# Fitting a minibinder to a strand and helix of a HAD family hydrolase

An exposed β-strand poses two chemical problems at once. Its backbone offers hydrogen bonds that demand precise alignment, while the surrounding side chains mix oily surfaces with polar groups that are costly to strip of water. The site on our target, a HAD family hydrolase, has such a strand beside a helix bearing both charged and hydrophobic residues.

Target sequence: MIIFDLDDTLFPRLPDNYTDEDLHILQLFPTARSLLEYPDNLKKVLVTKGDPEFQMAKINILNISHLFEAIFVCSADEEKKECFRSISENFPDDEIWVFGDRIDSEIRYGNELGLKTIHLRQGKYKHLKARNTVEIPAYEIIVFSDIWKVLGLQTL

Starting minibinder, 65 residues: MKIYFELNMNAKENGEDSEEYFRKMADLFVELLKARSEEEVEKVIERFKKEVPDFDDDSFEVYID

Co-folded model of the target and the binder:
Amino acid sequence: MIIFDLDDTLFPRLPDNYTDEDLHILQLFPTARSLLEYPDNLKKVLVTKGDPEFQMAKINILNISHLFEAIFVCSADEEKKECFRSISENFPDDEIWVFGDRIDSEIRYGNELGLKTIHLRQGKYKHLKARNTVEIPAYEIIVFSDIWKVLGLQTL
Amino acid sequence: MKIYFELNMNAKENGEDSEEYFRKMADLFVELLKARSEEEVEKVIERFKKEVPDFDDDSFEVYID
């Protein structure tokens, strides 16, 4: 199972002063669609924090909702952590990966739960430094396409 | 047949009920993730509807392809 974050993970985070044009021309990072469409049995779950209407608008514009088994949109970090806890408890035999851009959020929560963490050092939070060991990802990548190597997959 | 679902949570309230509500919604999400048929999805939703105070049917959608 791979748990994906959304903003600065699958596409560049929109700036605070974004226009409707910026929203409607939103594009995934190179190879992201190919990864989500990759013909394997690995479950893909999207867990993202934000306003539900805004998060779903981005997901729908990108036409990626059907590529996930499930989508969870939450309003607070503790809700994201509770989602990861519930997945961890209910899928004890699964290899569970967490992929995101924030070492102080999804990476931390994944590490605290003993999940495998992949950090994409891109965008808004790319300069954050780990404050403790739970903020150190198991894997760190700078370019999205390097996730193929981490997962042991070959780009189609 | 492939089943997709999305769960949207909106934790606007700060009370004890809000914390319990989002924990229940996280558990709903995981139970829906485990479901393998539309019938199983419907059974899970009906159970949560009875068990969770202030359950909001509009907080999630199920897509069947």
């Amino acid at each position: 199972m791979i748990i994906f974050d959304l903003d600065d993970t699958l596409f560049p985070r929109l700036p605070d002063n974004y226009t409707d044009e910026d929203l409607h021309i939103l594009q995934l990072f190179p190879t992201a669609r190919s990864l989500l469409e990759y013909p394997d049995n690995l479950k893909k779950v999207l867990v993202t924090k934000g306003d539900p209407e805004f998060q779903m608008a981005k997901i729908n514009i990108l036409n990626i909702s059907h590529l996930f088994e499930a989508i969870f949109v939450c309003s607070a970090d503790e809700e994201k952590k509770e989602c990861f806890r519930s997945i961890s408890e209910n899928f004890p035999d699964d290899e569970i990966w967490v992929f995101g851009d924030r070492i102080d959020s999804e990476i931390r929560y994944g590490n605290e739960l003993g999940l495998k963490t992949i950090h994409l050092r891109q965008g808004k939070y790319k300069h954050l430094k780990a404050r403790n060991t739970v903020e150190i990802p198991a894997y760190e990548i700078i370019v999205f396409s390097d996730i193929w190597k981490v997962l042991g997959l070959q780009t189609l | 047949m492939k089943i997709y679902f999305e769960l949207n949570m909106n934790a606007k309230e700060n009370g004890e009920d809000s914390e319990e509500y989002f924990r229940k919604m996280a558990d709903l999400f995981v139970e829906l993730l485990k479901a393998r048929s539309e019938e199983e999805v419907e059974k899970v939703i009906e159970r949560f509807k009875k068990e969770v105070p202030d359950f909001d049917d509009d907080s999630f959608e199920v897509y069947i392809d």

All structures and binding effects here come from a computer model's assessment of the interface, not from measurement.

The starting binder pairs its first strand with the target strand around I71 and V73, while its first helix lies along target residues E79 to F91. Each step mutates the binder and is compared with the baseline, the best design so far.

## Step 1: F29→L

What happens when leucine replaces this phenylalanine in the binder's first helix?

Result: Predicted binding is weaker. The F29 ring nestles against target V45, A70, I71, F72 and C83, whereas the leucine variant cannot be placed reliably. Leucine is hydrophobic too, but probably lacks the size and flat face to fill this patch. F29 stays.

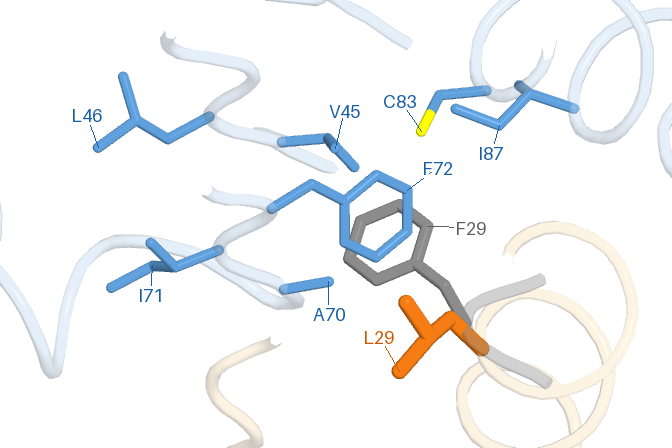
F29→L, with the old side chain in gray, the new one in orange and target residues including V45, F72 and C83 in blue. Dashes in these pictures mark polar contacts in a single prediction; some don't hold up in repeat predictions, and the text doesn't count them.

## Step 2: K34→Q

How does neutral glutamine compare with lysine farther along the helix?

Result: Predicted binding is essentially unchanged. Both side chains rest against target F91, suggesting that this contact needs no positive charge. Some packing disappears elsewhere, including binder L33 against target V45, at no evident cost. The baseline keeps K34.

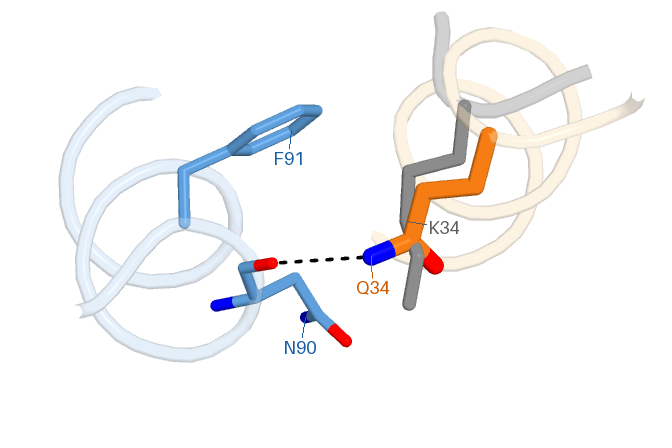
K34→Q beside target N90 and F91.

## Step 3: V30→H

What does histidine do in place of this helix valine?

Result: The mutation is predicted to weaken binding. V30 sits against target S86, I87, N90 and F91; with histidine, the model finds no convincing arrangement of the complex. A larger, polar ring may fit poorly where the helices meet, and valine is retained.

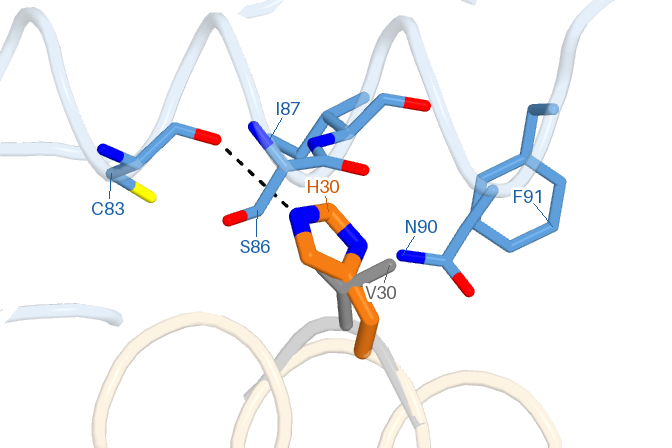
V30→H among target S86, I87, N90 and F91.

## Step 4: E6→Q

What follows from removing a charge on the binder's first strand?

Result: The design is about as likely to bind, by the model. E6 lies against target M56 and I71, while Q6 only grazes P52 and M56. Binder Y4 leaves target H66 for M56 and I71, perhaps compensating, and binder L7 loses its backbone hydrogen bond to I71. The mutation is not kept.

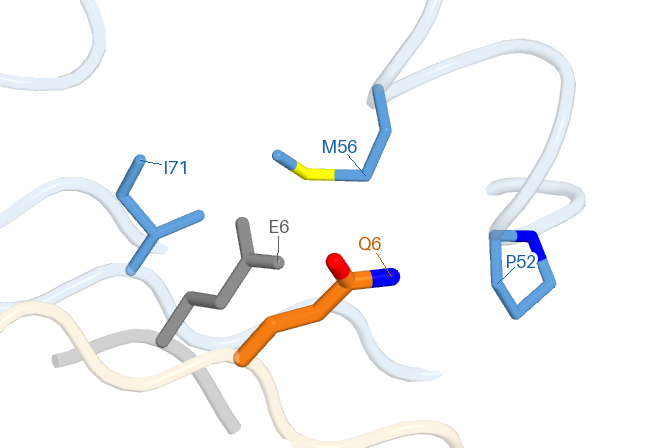
E6→Q near target P52, M56 and I71.

## Step 5: F29→Y

How does the helix's ring at position 29 fare with a hydroxyl added?

Result: Predicted binding is weaker. Phenylalanine's fit against target V45, F72 and their neighbors gives way to an uncertain placement of the binder. Tyrosine's hydroxyl adds length and needs a hydrogen-bond partner, and this largely nonpolar patch may accommodate neither demand. F29 remains.

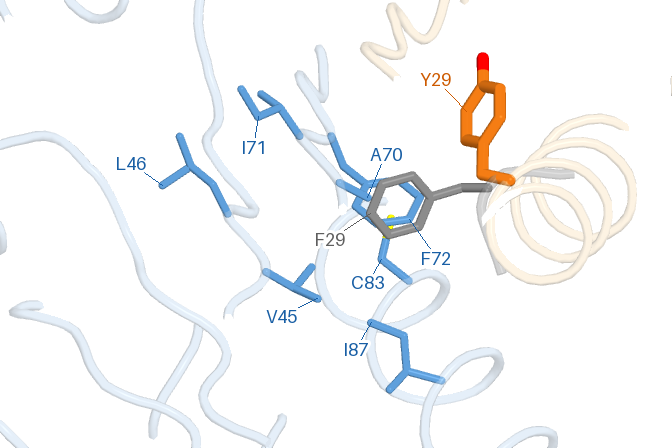
F29→Y with target V45, A70, I71, F72 and C83.

## Step 6: V30→R

What if helix position 30 carries a long, charged side chain?

Result: By the model, this variant is less likely to bind. No dependable bound structure emerges to compare with valine's packing around target S86 and I87. Arginine, like histidine, is both bigger and more polar than valine, so either property could be responsible. The baseline stands.

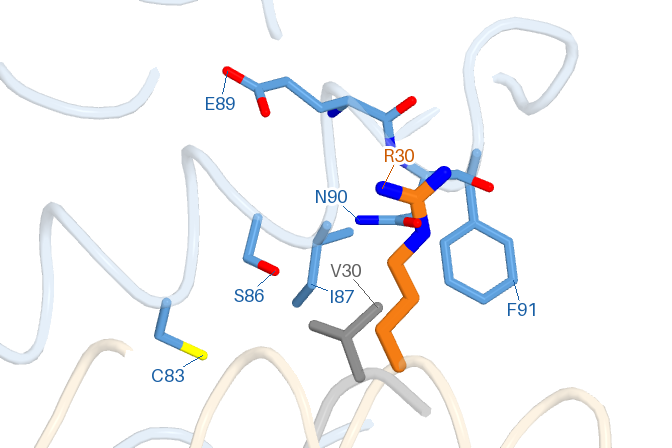
V30→R, with the variant superimposed on the earlier design's pose, near target S86, I87, E89 and N90.

## Step 7: L7→M

How does flexible methionine compare with branched leucine in the strand?

Result: Predicted binding hardly moves. Binder L7 touches target F72 and makes backbone hydrogen bonds with I71 and V73. M7 keeps only the F72 contact, and the contacts do not explain why losing those bonds costs so little. Methionine is not carried forward.

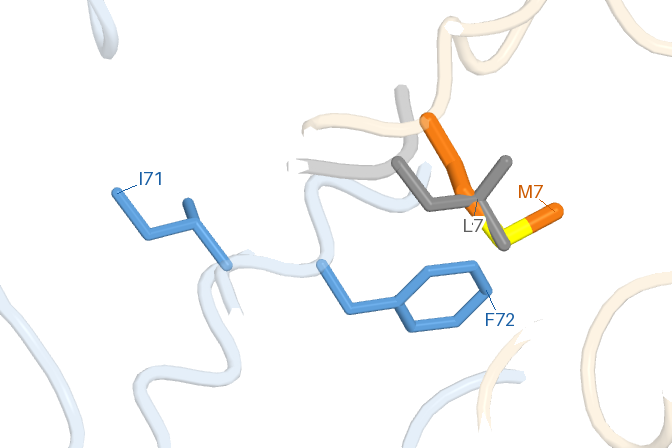
L7→M next to target I71 and F72.

## Step 8: K34→Y

What does an aromatic ring do at helix position 34?

Result: Tyrosine is predicted to weaken binding. Lysine leans on target F91, but the tyrosine variant has no trustworthy docked position. Since glutamine is tolerated here, the ring's bulk or rigidity is a likelier cause than the missing charge. K34 stays.

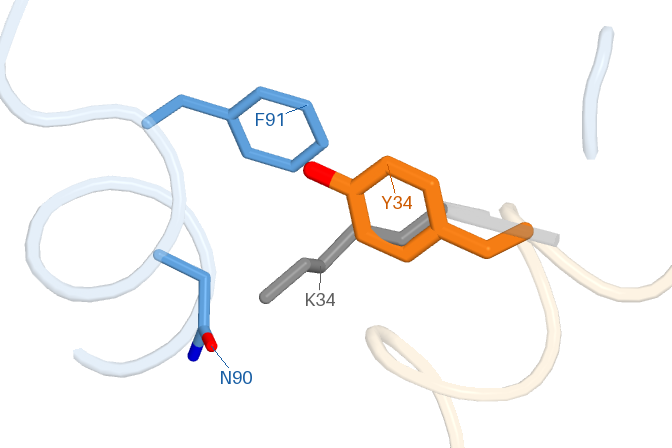
K34→Y alongside target N90 and F91.

## Step 9: F22→H

What changes with a smaller, more polar ring at helix position 22?

Result: The model gives much the same prospect of binding. F22 contacts target E79 and E82, while H22 retains only E79. This acidic stretch appears not to require a strongly hydrophobic ring. The baseline keeps F22.

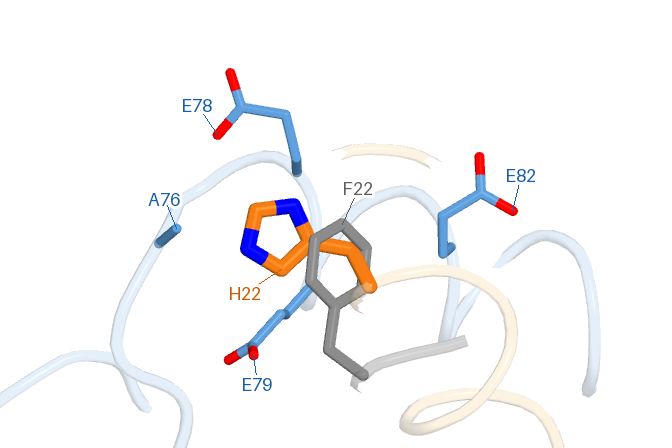
F22→H facing target A76, E78, E79 and E82.

## Step 10: L7→S

What happens when strand position 7 becomes small and polar?

Result: Predicted binding is much stronger, and L7→S enters the baseline. Serine keeps leucine's contact with target F72 and backbone bond to V73, gives up the bond to I71, and adds a hydrogen bond to E79.

The binder also shifts. Its I3 now forms backbone hydrogen bonds with target E69 and I71, and its K2 reaches target H66, although binder Y4, F5 and E6 each lose some packing. A hydroxyl is a natural partner for a carboxylate, and the gain plausibly reflects both that match and the extended strand pairing.

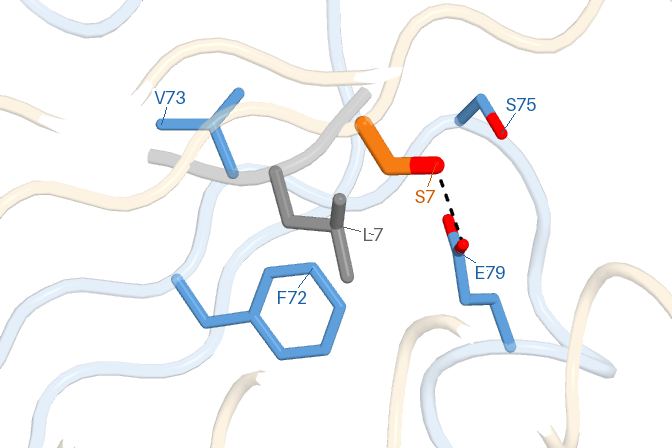
L7→S near target F72, V73, S75 and E79, with the earlier binder superimposed on the variant's pose.

## Step 11: Y21→F

What is the effect of removing this helix tyrosine's hydroxyl?

Result: The mutation is predicted to strengthen binding, and joins L7→S in the baseline. Y21 only brushes target E79, and F21 is similarly light on S75 and E79. Elsewhere, binder Y4 trades its contacts with target S65 for V73, which binder E6 releases. The benefit may be indirect, as the ring's own contacts do not explain it.

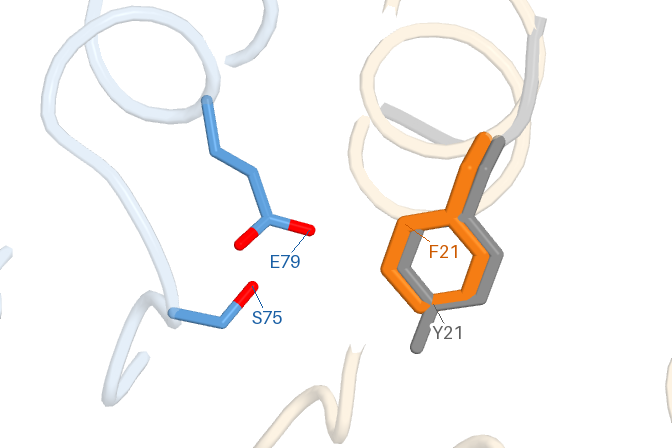
Y21→F near target S75 and E79.

## Step 12: F5→R

How does arginine behave in the middle of the paired strand?

Result: Predicted binding is far weaker. In the current baseline, F5 lies against target F72 and makes backbone hydrogen bonds to I71 and V73. R5 still touches F72 and gains a salt bridge to target E79, but those backbone bonds vanish, as does the one from binder I3 to target E69. The charge pair apparently cannot make up for disrupted strand pairing, so F5 stays.

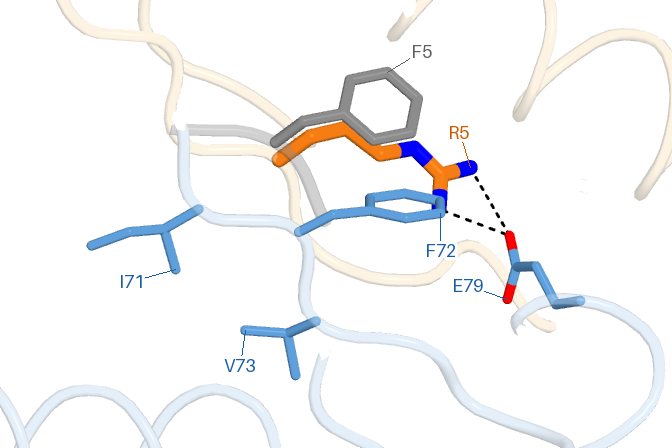
F5→R with target I71, F72, V73 and E79.

## Step 13: S7→D

What if a carboxylate replaces the hydroxyl at strand position 7?

Result: The design is less likely to bind, by the model. S7 hydrogen-bonds to target E79, to both the side chain and backbone of S75, and through its own backbone to V73. Aspartate keeps only a bond to S75 and puts a negative charge near E79. Repulsion and lost bonds probably both contribute, and serine remains.

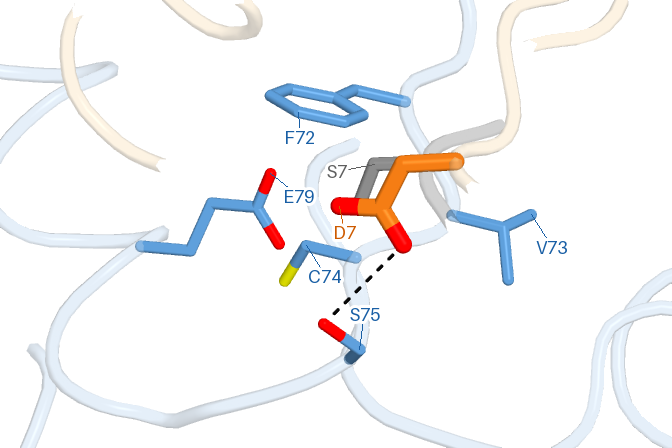
S7→D beside target V73, S75 and E79.

## Step 14: M9→A

What comes of shortening a side chain in the loop after the strand?

Result: There is no appreciable change in predicted binding. Methionine and alanine both just skim target S75, so the longer side chain seems to add little in this pose. Binder F22 also loses contact with target E82. The baseline retains M9.

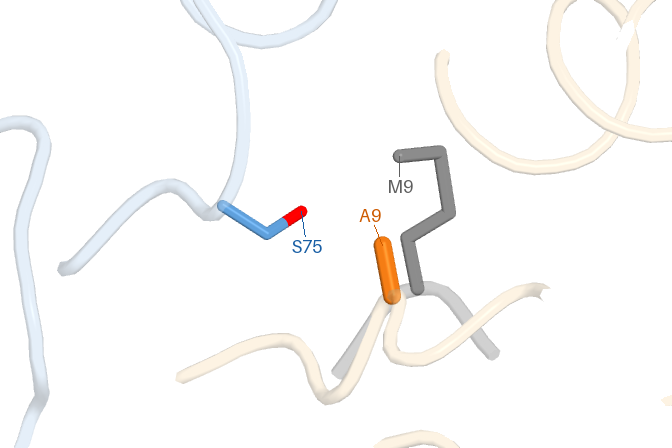
M9→A near target S75.

## Step 15: F29→I

How does isoleucine compare with the ring at helix position 29?

Result: It is predicted to weaken binding sharply. Where F29 spans target V45, A70, I71, F72 and C83, isoleucine leaves the model unsure of the complex. Taken with leucine and tyrosine, this suggests that the patch selects for shape as well as hydrophobicity. F29 is kept.

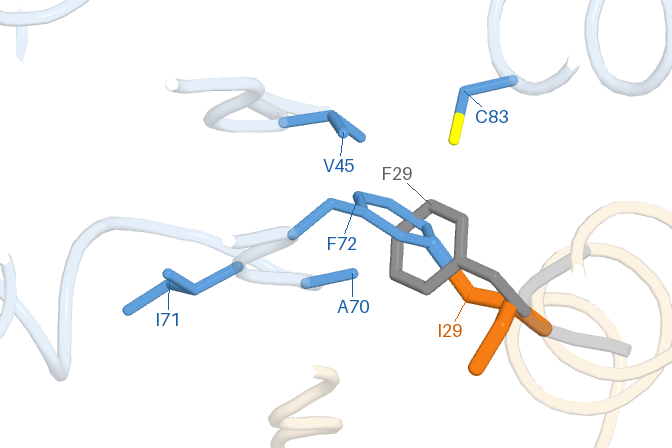
F29→I among target V45, A70, I71, F72 and C83.

## Step 16: S18→E

What does a negative charge do early in the binder's helix?

Result: Predicted binding stays about level. Neither serine nor glutamate makes a lasting contact with the target, so the added charge probably remains in water. The mutation is not adopted.

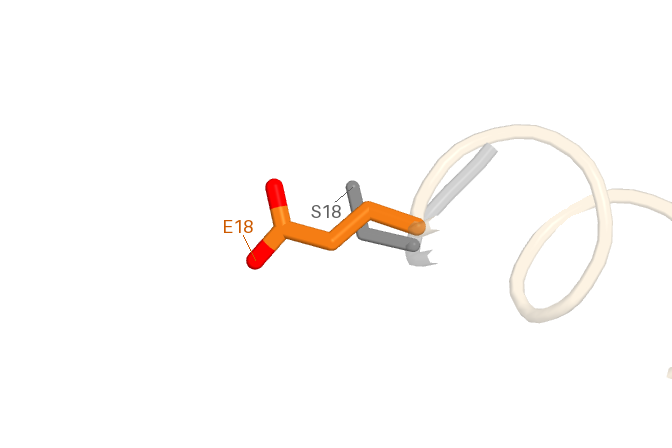
S18→E, with no target residue close enough to be drawn.

## Step 17: F22→M

What happens when a flexible chain replaces the ring at helix position 22?

Result: The variant is about equally likely to bind, by the model. F22 now covers target A76, E78, E79 and E82; methionine reaches just E78 and E79, while binder M9 gains a backbone hydrogen bond to target S75. As with histidine, reduced coverage seems tolerable here. F22 stays.

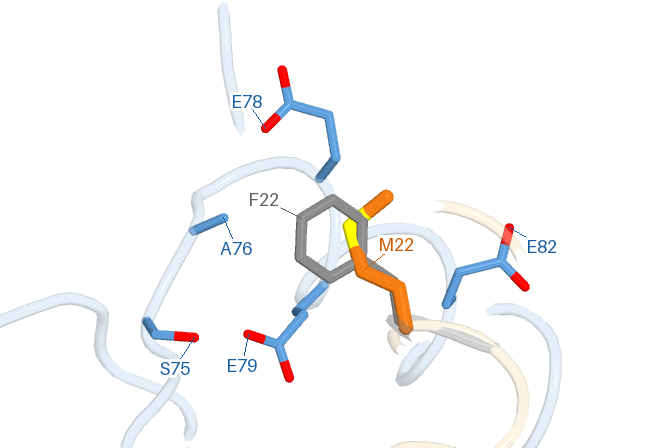
F22→M facing target A76, E78, E79 and E82.

## Step 18: V30→M

How does a longer nonpolar residue fare at helix position 30?

Result: Predicted binding is much weaker. Methionine keeps valine's contacts with target S86, I87 and N90 and adds F91. However, binder K34 loses target F91, binder L33 loses target V45, and binder S7 loses a hydrogen bond to target S75. Extra bulk may wedge the surfaces apart, which would also fit the histidine and arginine results. Valine remains.

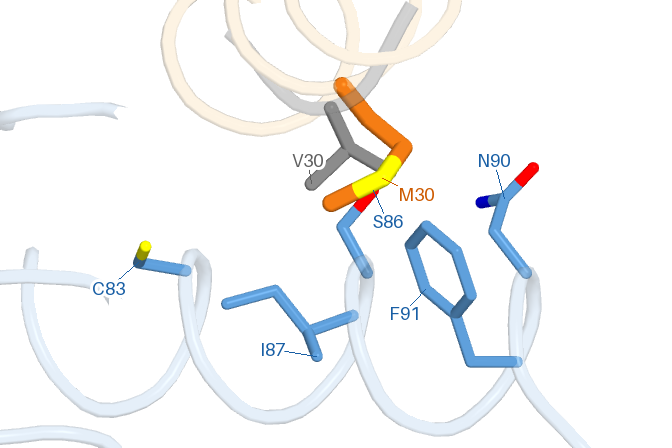
V30→M against target S86, I87, N90 and F91.

## Step 19: S7→L

What does leucine do at strand position 7 now that binder F21 is present?

Result: The model makes this design far less likely to bind. Serine's hydrogen bonds with target V73, S75 and E79 give way to a complex with no reliable geometry. Leucine's side chain cannot form hydrogen bonds, supporting the idea that the hydroxyl helps hold the strand in place. S7 is kept.

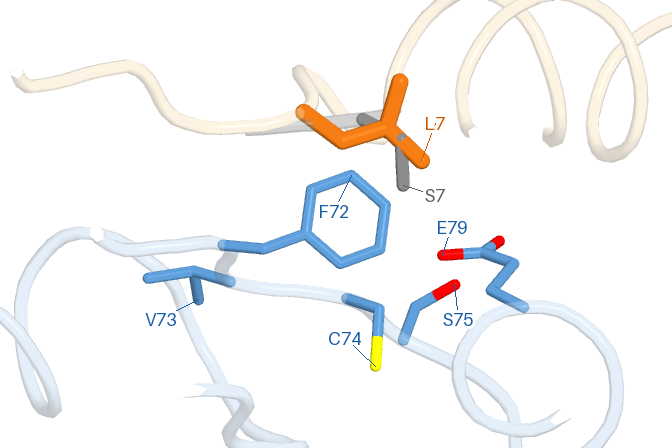
S7→L near target F72, V73, S75 and E79.

## The final design: L7→S + Y21→F

The best design overall carries L7→S + Y21→F. Its predicted binding is far stronger than that of the starting binder, and its interface is modelled with confidence.

Final sequence: MKIYFESNMNAKENGEDSEEFFRKMADLFVELLKARSEEEVEKVIERFKKEVPDFDDDSFEVYID

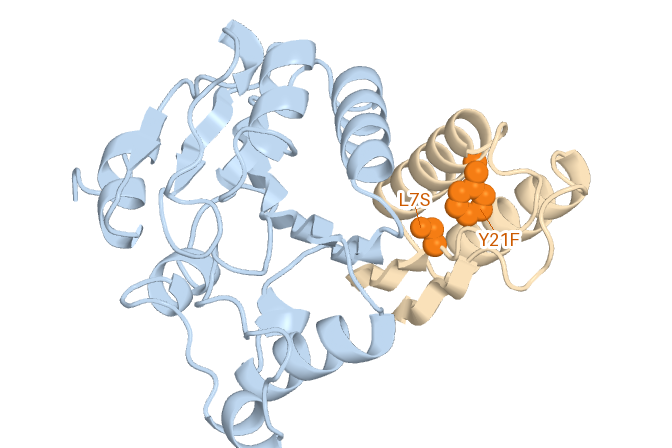
The whole final complex, with the target in pale blue, the binder in pale orange and the side chains from L7→S + Y21→F as orange spheres.

## What this target wants from a binder

The predictions favor a well-aligned strand with a small polar anchor. Binder I3, F5 and S7 pair through their backbones with target E69, I71 and V73, while binder Y4 and F5 supply aromatic packing. At position 7, serine's hydroxyl suits target S75 and E79. Leucine and aspartate both fare worse, and methionine merely matches leucine.

On the binder's helix, the model prefers phenylalanine at 29 for the hydrophobic patch around target V45, F72 and C83, and compact valine at 30. Binder D27 forms a salt bridge with target R85, and binder L33 contacts target V45 and F91, though neither is tested by mutation. Phenylalanine is favored over tyrosine at 21 for unclear reasons. Binder positions 6, 9, 18 and 22 tolerate the substitutions tried, and 34 accepts glutamine.

The predictions argue against leucine, isoleucine or tyrosine at 29, larger residues at 30, tyrosine at 34, a negative charge at 7 and arginine at 5. On this surface, an added contact or salt bridge appears to be a poor trade if it costs the strand pairing or the close fit of the helices.